# A minibinder against an Albugo glutaredoxin domain

A phenylalanine, lodged between two cysteines in a Cys-Pro-Phe-Cys motif, is the landmark of this site on a glutaredoxin domain-containing protein from Albugo.

Target: MSKEFVENEIKVNPVVVFSKSYCPFCTKTKSLLAKHSAKHKVIELDLVQDGEAIQATLHEMTGQNTVPNIFIGGQFVGGNSDLQKLEKEGVLVEKLKACGAI

Starting binder, a helical protein of 81 residues: GPEEEMKELMKIYLEGMLDEHEKNGISKEVREKVRKIFLKKLKKEVPEEELVAEVFQKAIDLAKNRDEEKIMEIMEKKFGQ

Structure prediction before any mutation:
Amino acid sequence: MSKEFVENEIKVNPVVVFSKSYCPFCTKTKSLLAKHSAKHKVIELDLVQDGEAIQATLHEMTGQNTVPNIFIGGQFVGGNSDLQKLEKEGVLVEKLKACGAI
Amino acid sequence: GPEEEMKELMKIYLEGMLDEHEKNGISKEVREKVRKIFLKKLKKEVPEEELVAEVFQKAIDLAKNRDEEKIMEIMEKKFGQ
């Protein structure tokens, strides 16, 4: 159900951002990915019918109950601060290339 | 500047959380108290991003059970004086 959905989205998309449309940290994440022209899928949990169930599944799978909840190349990254850290450390582009997002 | 821009974004975030509280039946009185606590905090400083995200999500989860007392407790503890 929600687990199969989440696992499939993570598998078929180079980058998946589980997001809420009103969250500024989700906006920062989307902006950074767009800056790199990275292919990414956004799932706005506040705008989809099963958003609460999806978020609960993400919490169980990852231990993170917050948004953004970010996957790159099928691997859990964490939230916006984790993504920004990868950028500051100079490794974000490498990860994006490795999964075909850029 | 960047701090003032983040304060405005945090106000938008606050209203989004309060809309979720309203949808779950949290009273207007509690929503107004929560707003006052957080806006007072923002006048002093912009809280750490991860702290805000964690507390706001926990408050949303508590709202699903209409647990107004615990919502007030966490907001006061983390953002109160």

Nothing was measured: the structures were predicted, and every effect on binding was computed from those models. Each step was compared with the parent sequence, meaning the best design up to that point.

## Step 1: E49K

The binder's Glu49, on helix 3, lay against the target's Phe25 and hydrogen-bonded to Asn80. With lysine there, predicted affinity fell sharply. No reliable pose emerged, so I can only infer that this patch disfavored a positive charge.

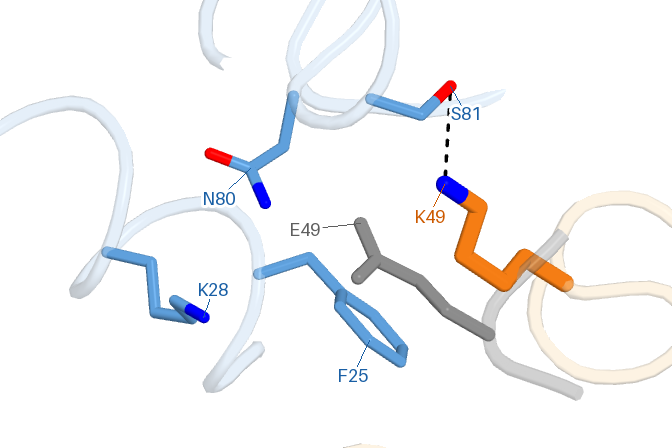
E49K near the target's Phe25, Lys28, Asn80 and Ser81, with the old side chain gray, the new one orange and target residues blue. Throughout, dashed lines are the polar contacts of just the one model drawn; the text goes by what most predictions agree on, which may be fewer bonds.

## Step 2: A53Y

A turn along helix 3, Ala53 nestled against the target's Phe25 and Thr66. Tyrosine greatly diminished modelled binding. The complex could not be placed with confidence, plausibly because a rigid aromatic ring did not fit the space.

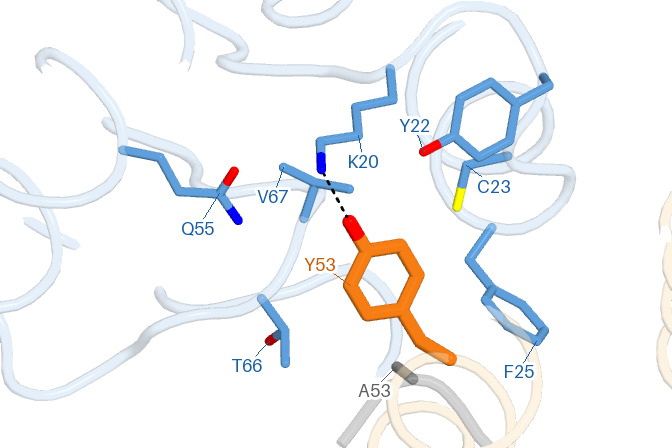
A53Y amid the target's Tyr22, Cys23, Phe25, Thr66 and Val67.

## Step 3: E20P

On binder helix 1, Glu20 formed a salt bridge with the target's Lys20 and both touched and hydrogen-bonded to Tyr22. Proline was predicted to be severely detrimental, leaving no credible pose. It lacks a backbone NH and probably distorted the helix, besides removing the carboxylate.

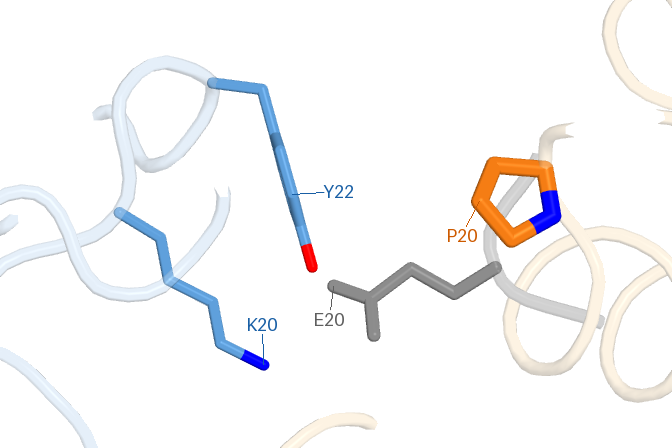
E20P, superposed on the parent's pose, beside the target's Lys20 and Tyr22.

## Step 4: Y13K

Tyr13, also on helix 1, spread across the target's Tyr22, Cys23, Pro24 and Phe25. The lysine variant showed a large loss of computed affinity and no dependable binding mode. A thin, charged chain was presumably a poor substitute for a broad ring over this largely nonpolar surface.

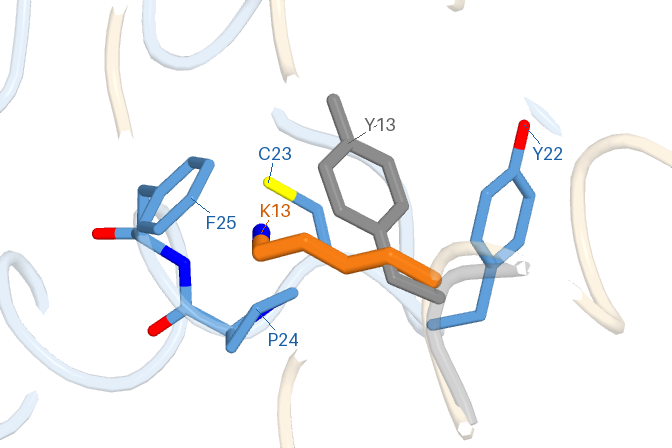
Y13K, superposed on the parent's pose, over target residues Tyr22 through Phe25.

## Step 5: Q57E

Gln57, on binder helix 3, hydrogen-bonded to the target's Gln55 and rested on Asn65. With glutamate, binding in the model moved upward, and this became the parent sequence.

Glu57 kept the Gln55 bond and reached the target's Lys20 through a salt bridge, Thr66 through packing and the Val67 backbone through a hydrogen bond. A carboxylate probably suited a spot offering both a cation and a backbone NH. The neighbors shifted too: the binder's Ile60 met the target's Tyr22, and its Lys64 paired with the target's Glu52. Meanwhile the binder's Glu20 lost its bonds to Lys20 and Tyr22, and its Asp61 let go of Asn65.

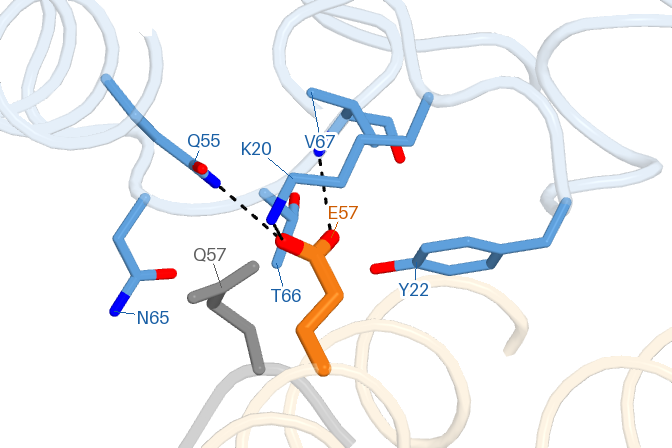
Q57E among the target's Lys20, Gln55, Asn65, Thr66 and Val67.

## Step 6: E69K

Glu69, on binder helix 4, had no lasting contact with the target. Reversing its charge was neutral for predicted binding, and the parent was kept. Lysine made no lasting contact either, so the position was probably too remote to matter.

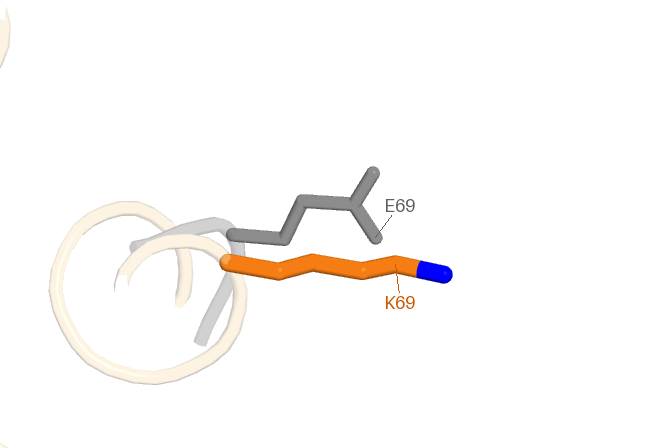
E69K, with no target residue near enough to show.

## Step 7: E49Q

In this parent, Glu49 leaned on the target's Phe25 and Asn80, hydrogen-bonding to the latter. When glutamine replaced it, computed affinity dropped. The amide preserved the Phe25 contact and the hydrogen bond, though not the packing against Asn80. With the shape so similar, the missing negative charge was the likeliest cause.

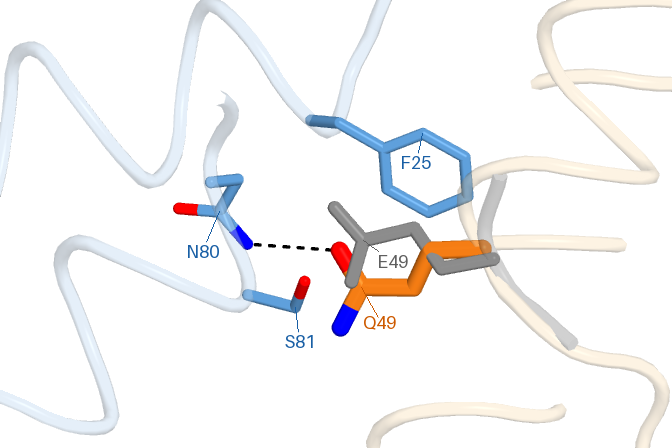
E49Q beside the target's Phe25, Asn80 and Ser81.

## Step 8: E49K

Lysine was now tried in the Q57E background, again replacing the glutamate that met the target's Phe25 and Asn80. Modelled binding was heavily diminished. This time there was a pose to inspect: Lys49 still touched Phe25 but bonded to Ser81 instead of Asn80. The binder's Glu50 lost the target's Ser81, and Glu57 lost Gln55 and Thr66, which a few new packing contacts evidently did not offset. Acid over amide over base suggested a real charge preference.

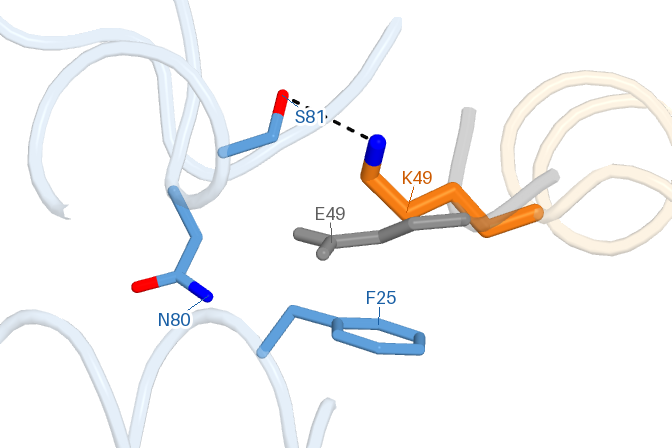
E49K in the Q57E background, near the target's Phe25, Asn80 and Ser81.

## Step 9: L9I

Leu9, on binder helix 1, had touched the target's Pro24 at the start but now rested on Lys28. Isoleucine was predicted to be beneficial and was carried forward. It engaged Pro24, Phe25 and Lys28 together, while the binder's Glu49 gained a hydrogen bond to the target's Ser81 backbone. Branching closer to the main chain seemed to fit the same hydrophobic bulk more snugly against the rings.

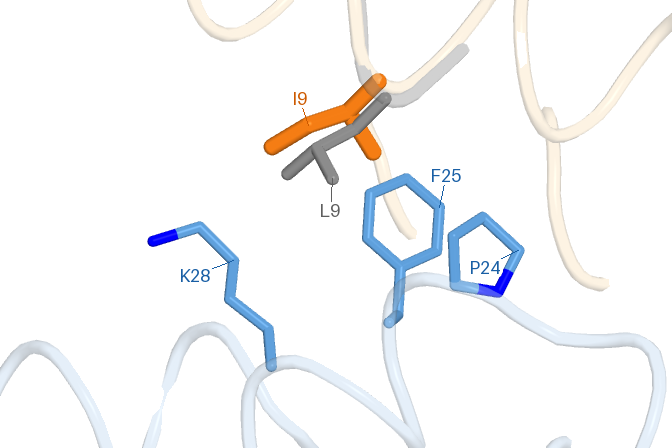
L9I against the target's Pro24, Phe25 and Lys28.

## Step 10: K58D

Lys58, on binder helix 3, made no persistent target contact. The aspartate variant had lower predicted affinity, although it made none either. The binder's Ile12 picked up the target's Pro24, and Glu49 lost the Ser81 backbone bond. These contacts did not clearly explain the result; aspartate's poor helix propensity may have contributed.

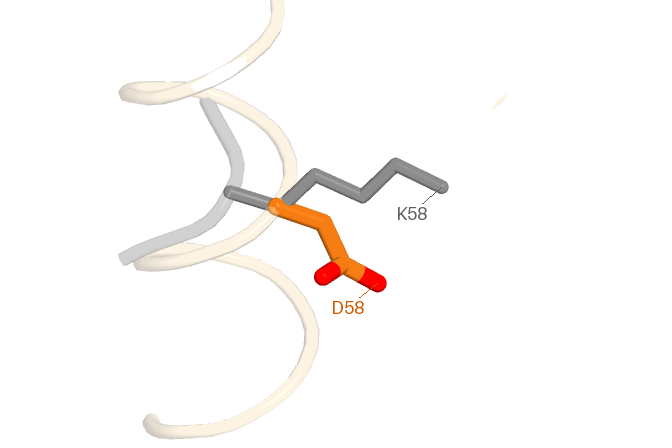
K58D, with no target residue within drawing distance.

## Step 11: A53Q

In the current parent, Ala53 sat against the target's Thr66. With glutamine, modelled binding moved steeply downward. Gln53 touched Thr66 and Val67 and even bonded to the Val67 backbone, but the binder's Glu49 and Glu50 lost their hydrogen bonds to the target's Asn80 and Ser81. Satisfying the new amide apparently pulled this end of helix 3 off its other partners.

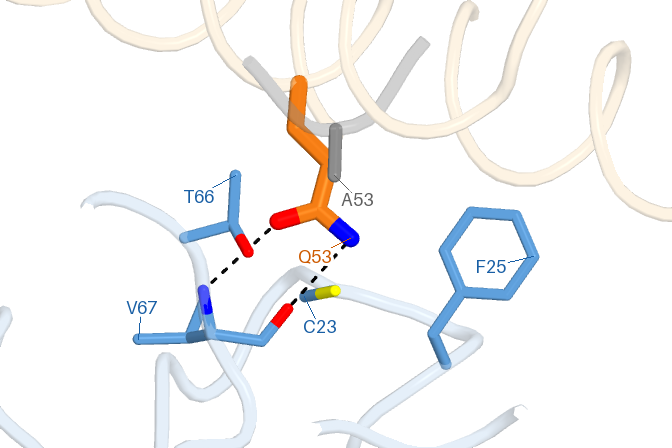
A53Q near the target's Cys23, Phe25, Thr66 and Val67.

## Step 12: A53L

Leucine next replaced the same alanine beside the target's Thr66. The change was computed to be neutral and was not kept. Leu53 contacted both Phe25 and Thr66, and the binder's Ile12 reached the target's Pro24, while Glu49 lost the Ser81 backbone bond. Size alone therefore seemed not to explain this position: it accepted a moderate aliphatic group, but neither glutamine's amide nor tyrosine's ring.

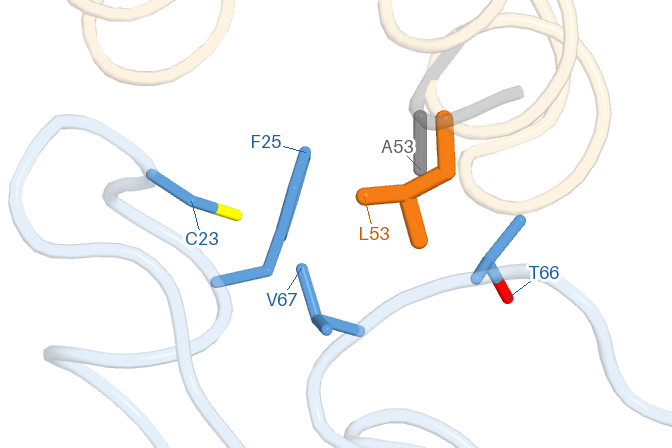
A53L near the target's Cys23, Phe25, Thr66 and Val67.

## Step 13: G16N

Gly16, on binder helix 1, had no regular partner on the target. When asparagine went in, predicted affinity rose, and the variant became the parent sequence. Asn16 lay against the target's Tyr22 and hydrogen-bonded to its backbone. The binder's Ile12 also closed onto Pro24, and its Val52 and Ala53 onto Phe25. A short polar side chain probably filled a vacancy and helped seat both helices.

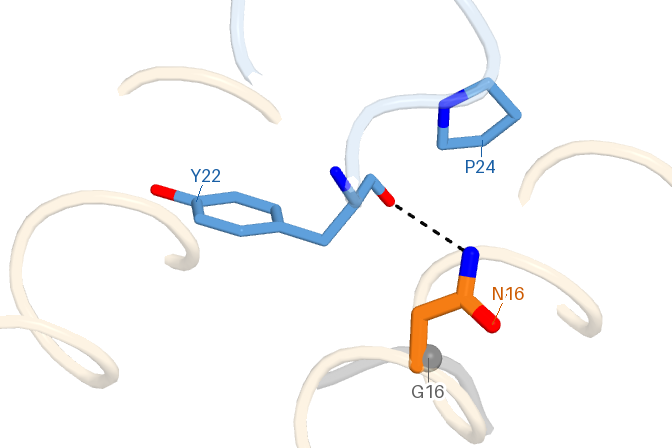
G16N beside the target's Tyr22 and Pro24.

## Step 14: E5K

Glu5, early in binder helix 1, only grazed the target's Lys28. Modelled binding was essentially unaffected by lysine, which was not retained. It made no sustained contact, suggesting that the original charge pairing had contributed little.

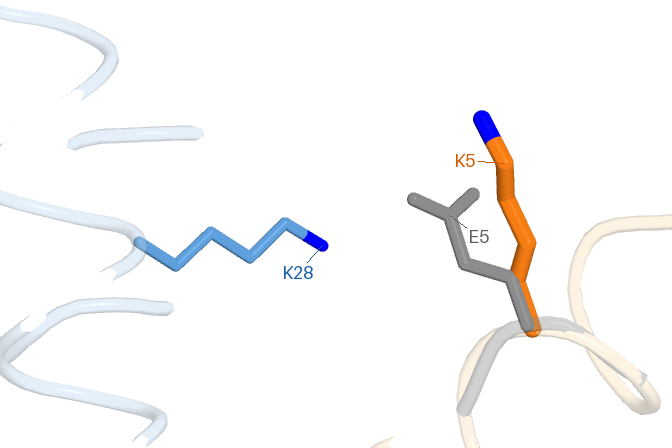
E5K near the target's Lys28.

## Step 15: D61E

Asp61, on binder helix 3, no longer had a stable target partner. Glutamate was predicted to be neutral, and the parent stood. The longer side chain brought its charge near the target's Glu52, an unpromising pairing that apparently cost little.

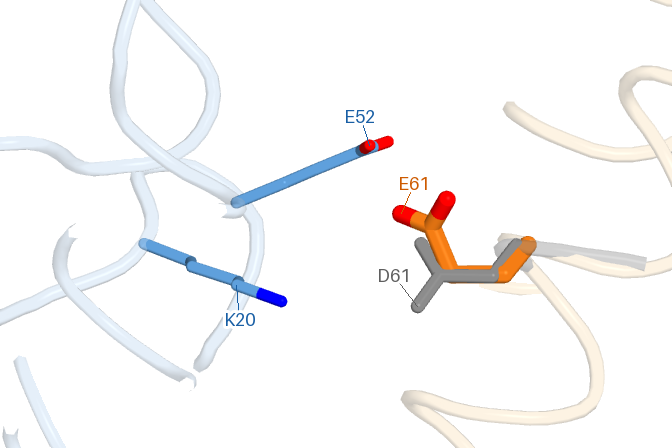
D61E near the target's Lys20 and Glu52.

## Step 16: E54R

Glu54, on binder helix 3, just brushed the target's Asn65 and Thr66. The arginine variant had about the same computed affinity and was set aside. Arg54 settled onto Thr66, while the binder's Glu50 lost both its bond to the target's Ser81 and its like-charge approach to Asp82. Gains and losses may have cancelled.

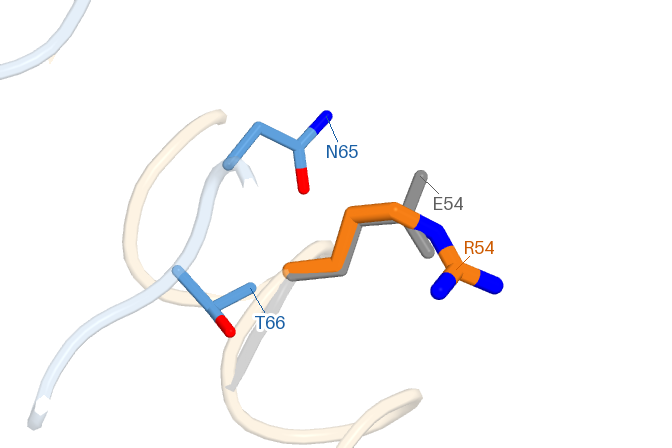
E54R beside the target's Asn65 and Thr66.

## Step 17: E20M

By now the binder's Glu20 only skimmed the target's Tyr22. With methionine, binding in the model moved neither up nor down, and the parent remained. Met20 made the same glancing contact. The carboxylate was probably dispensable once Glu57 had taken over the target's Lys20, and methionine, unlike proline, sits comfortably in a helix.

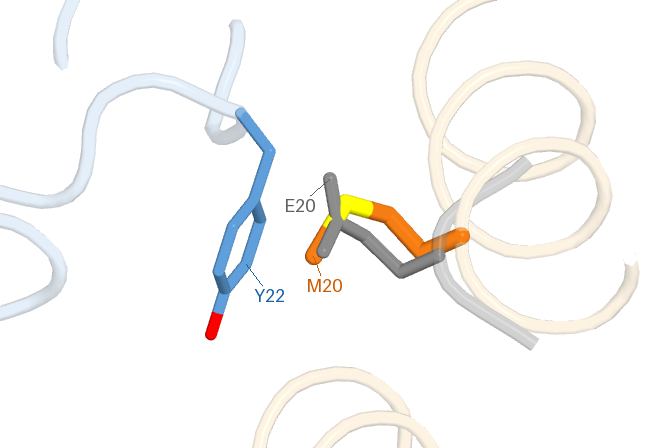
E20M beside the target's Tyr22.

## The resulting design

The best design was L9I/G16N/Q57E, with a confidently modelled interface and far better predicted binding than the starting sequence.

Final binder: GPEEEMKEIMKIYLENMLDEHEKNGISKEVREKVRKIFLKKLKKEVPEEELVAEVFEKAIDLAKNRDEEKIMEIMEKKFGQ

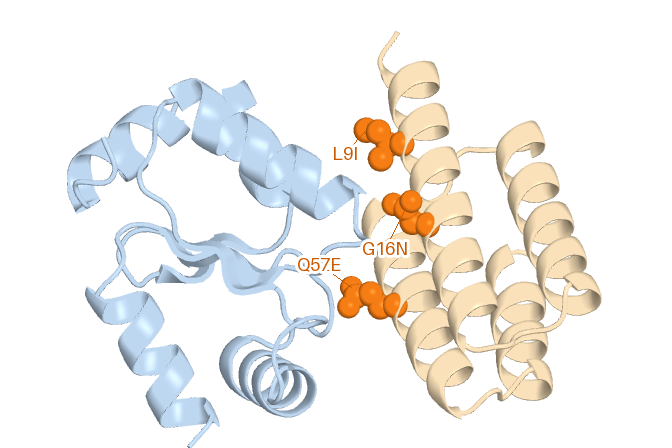
The final complex, with the target pale blue, the binder pale orange and the mutated side chains as orange spheres.

## What this target wants

The predictions favor nonpolar cover for the target's Tyr22 to Phe25 stretch. On the binder, that means an aromatic ring at 13, isoleucine over leucine at 9, and alanine or leucine at 53. Met6, Met10, Ile12, Val52 and Ile60 completed the packing, though they were never varied.

Around that core, the models favor glutamate at 49 for the target's Asn80, glutamate at 57 for its Lys20 and Val67 backbone, and asparagine at 16 for its Tyr22 backbone. The binder's Glu50 and Lys64, also untested, added links to the target's Ser81 and Glu52. Binder positions 5, 54, 61 and 69 tolerated the substitutions tried, as did position 20 with methionine.

The predictions argue against removing or reversing the charge at binder position 49, and against lysine at 13, tyrosine or glutamine at 53, proline at 20 and aspartate at 58.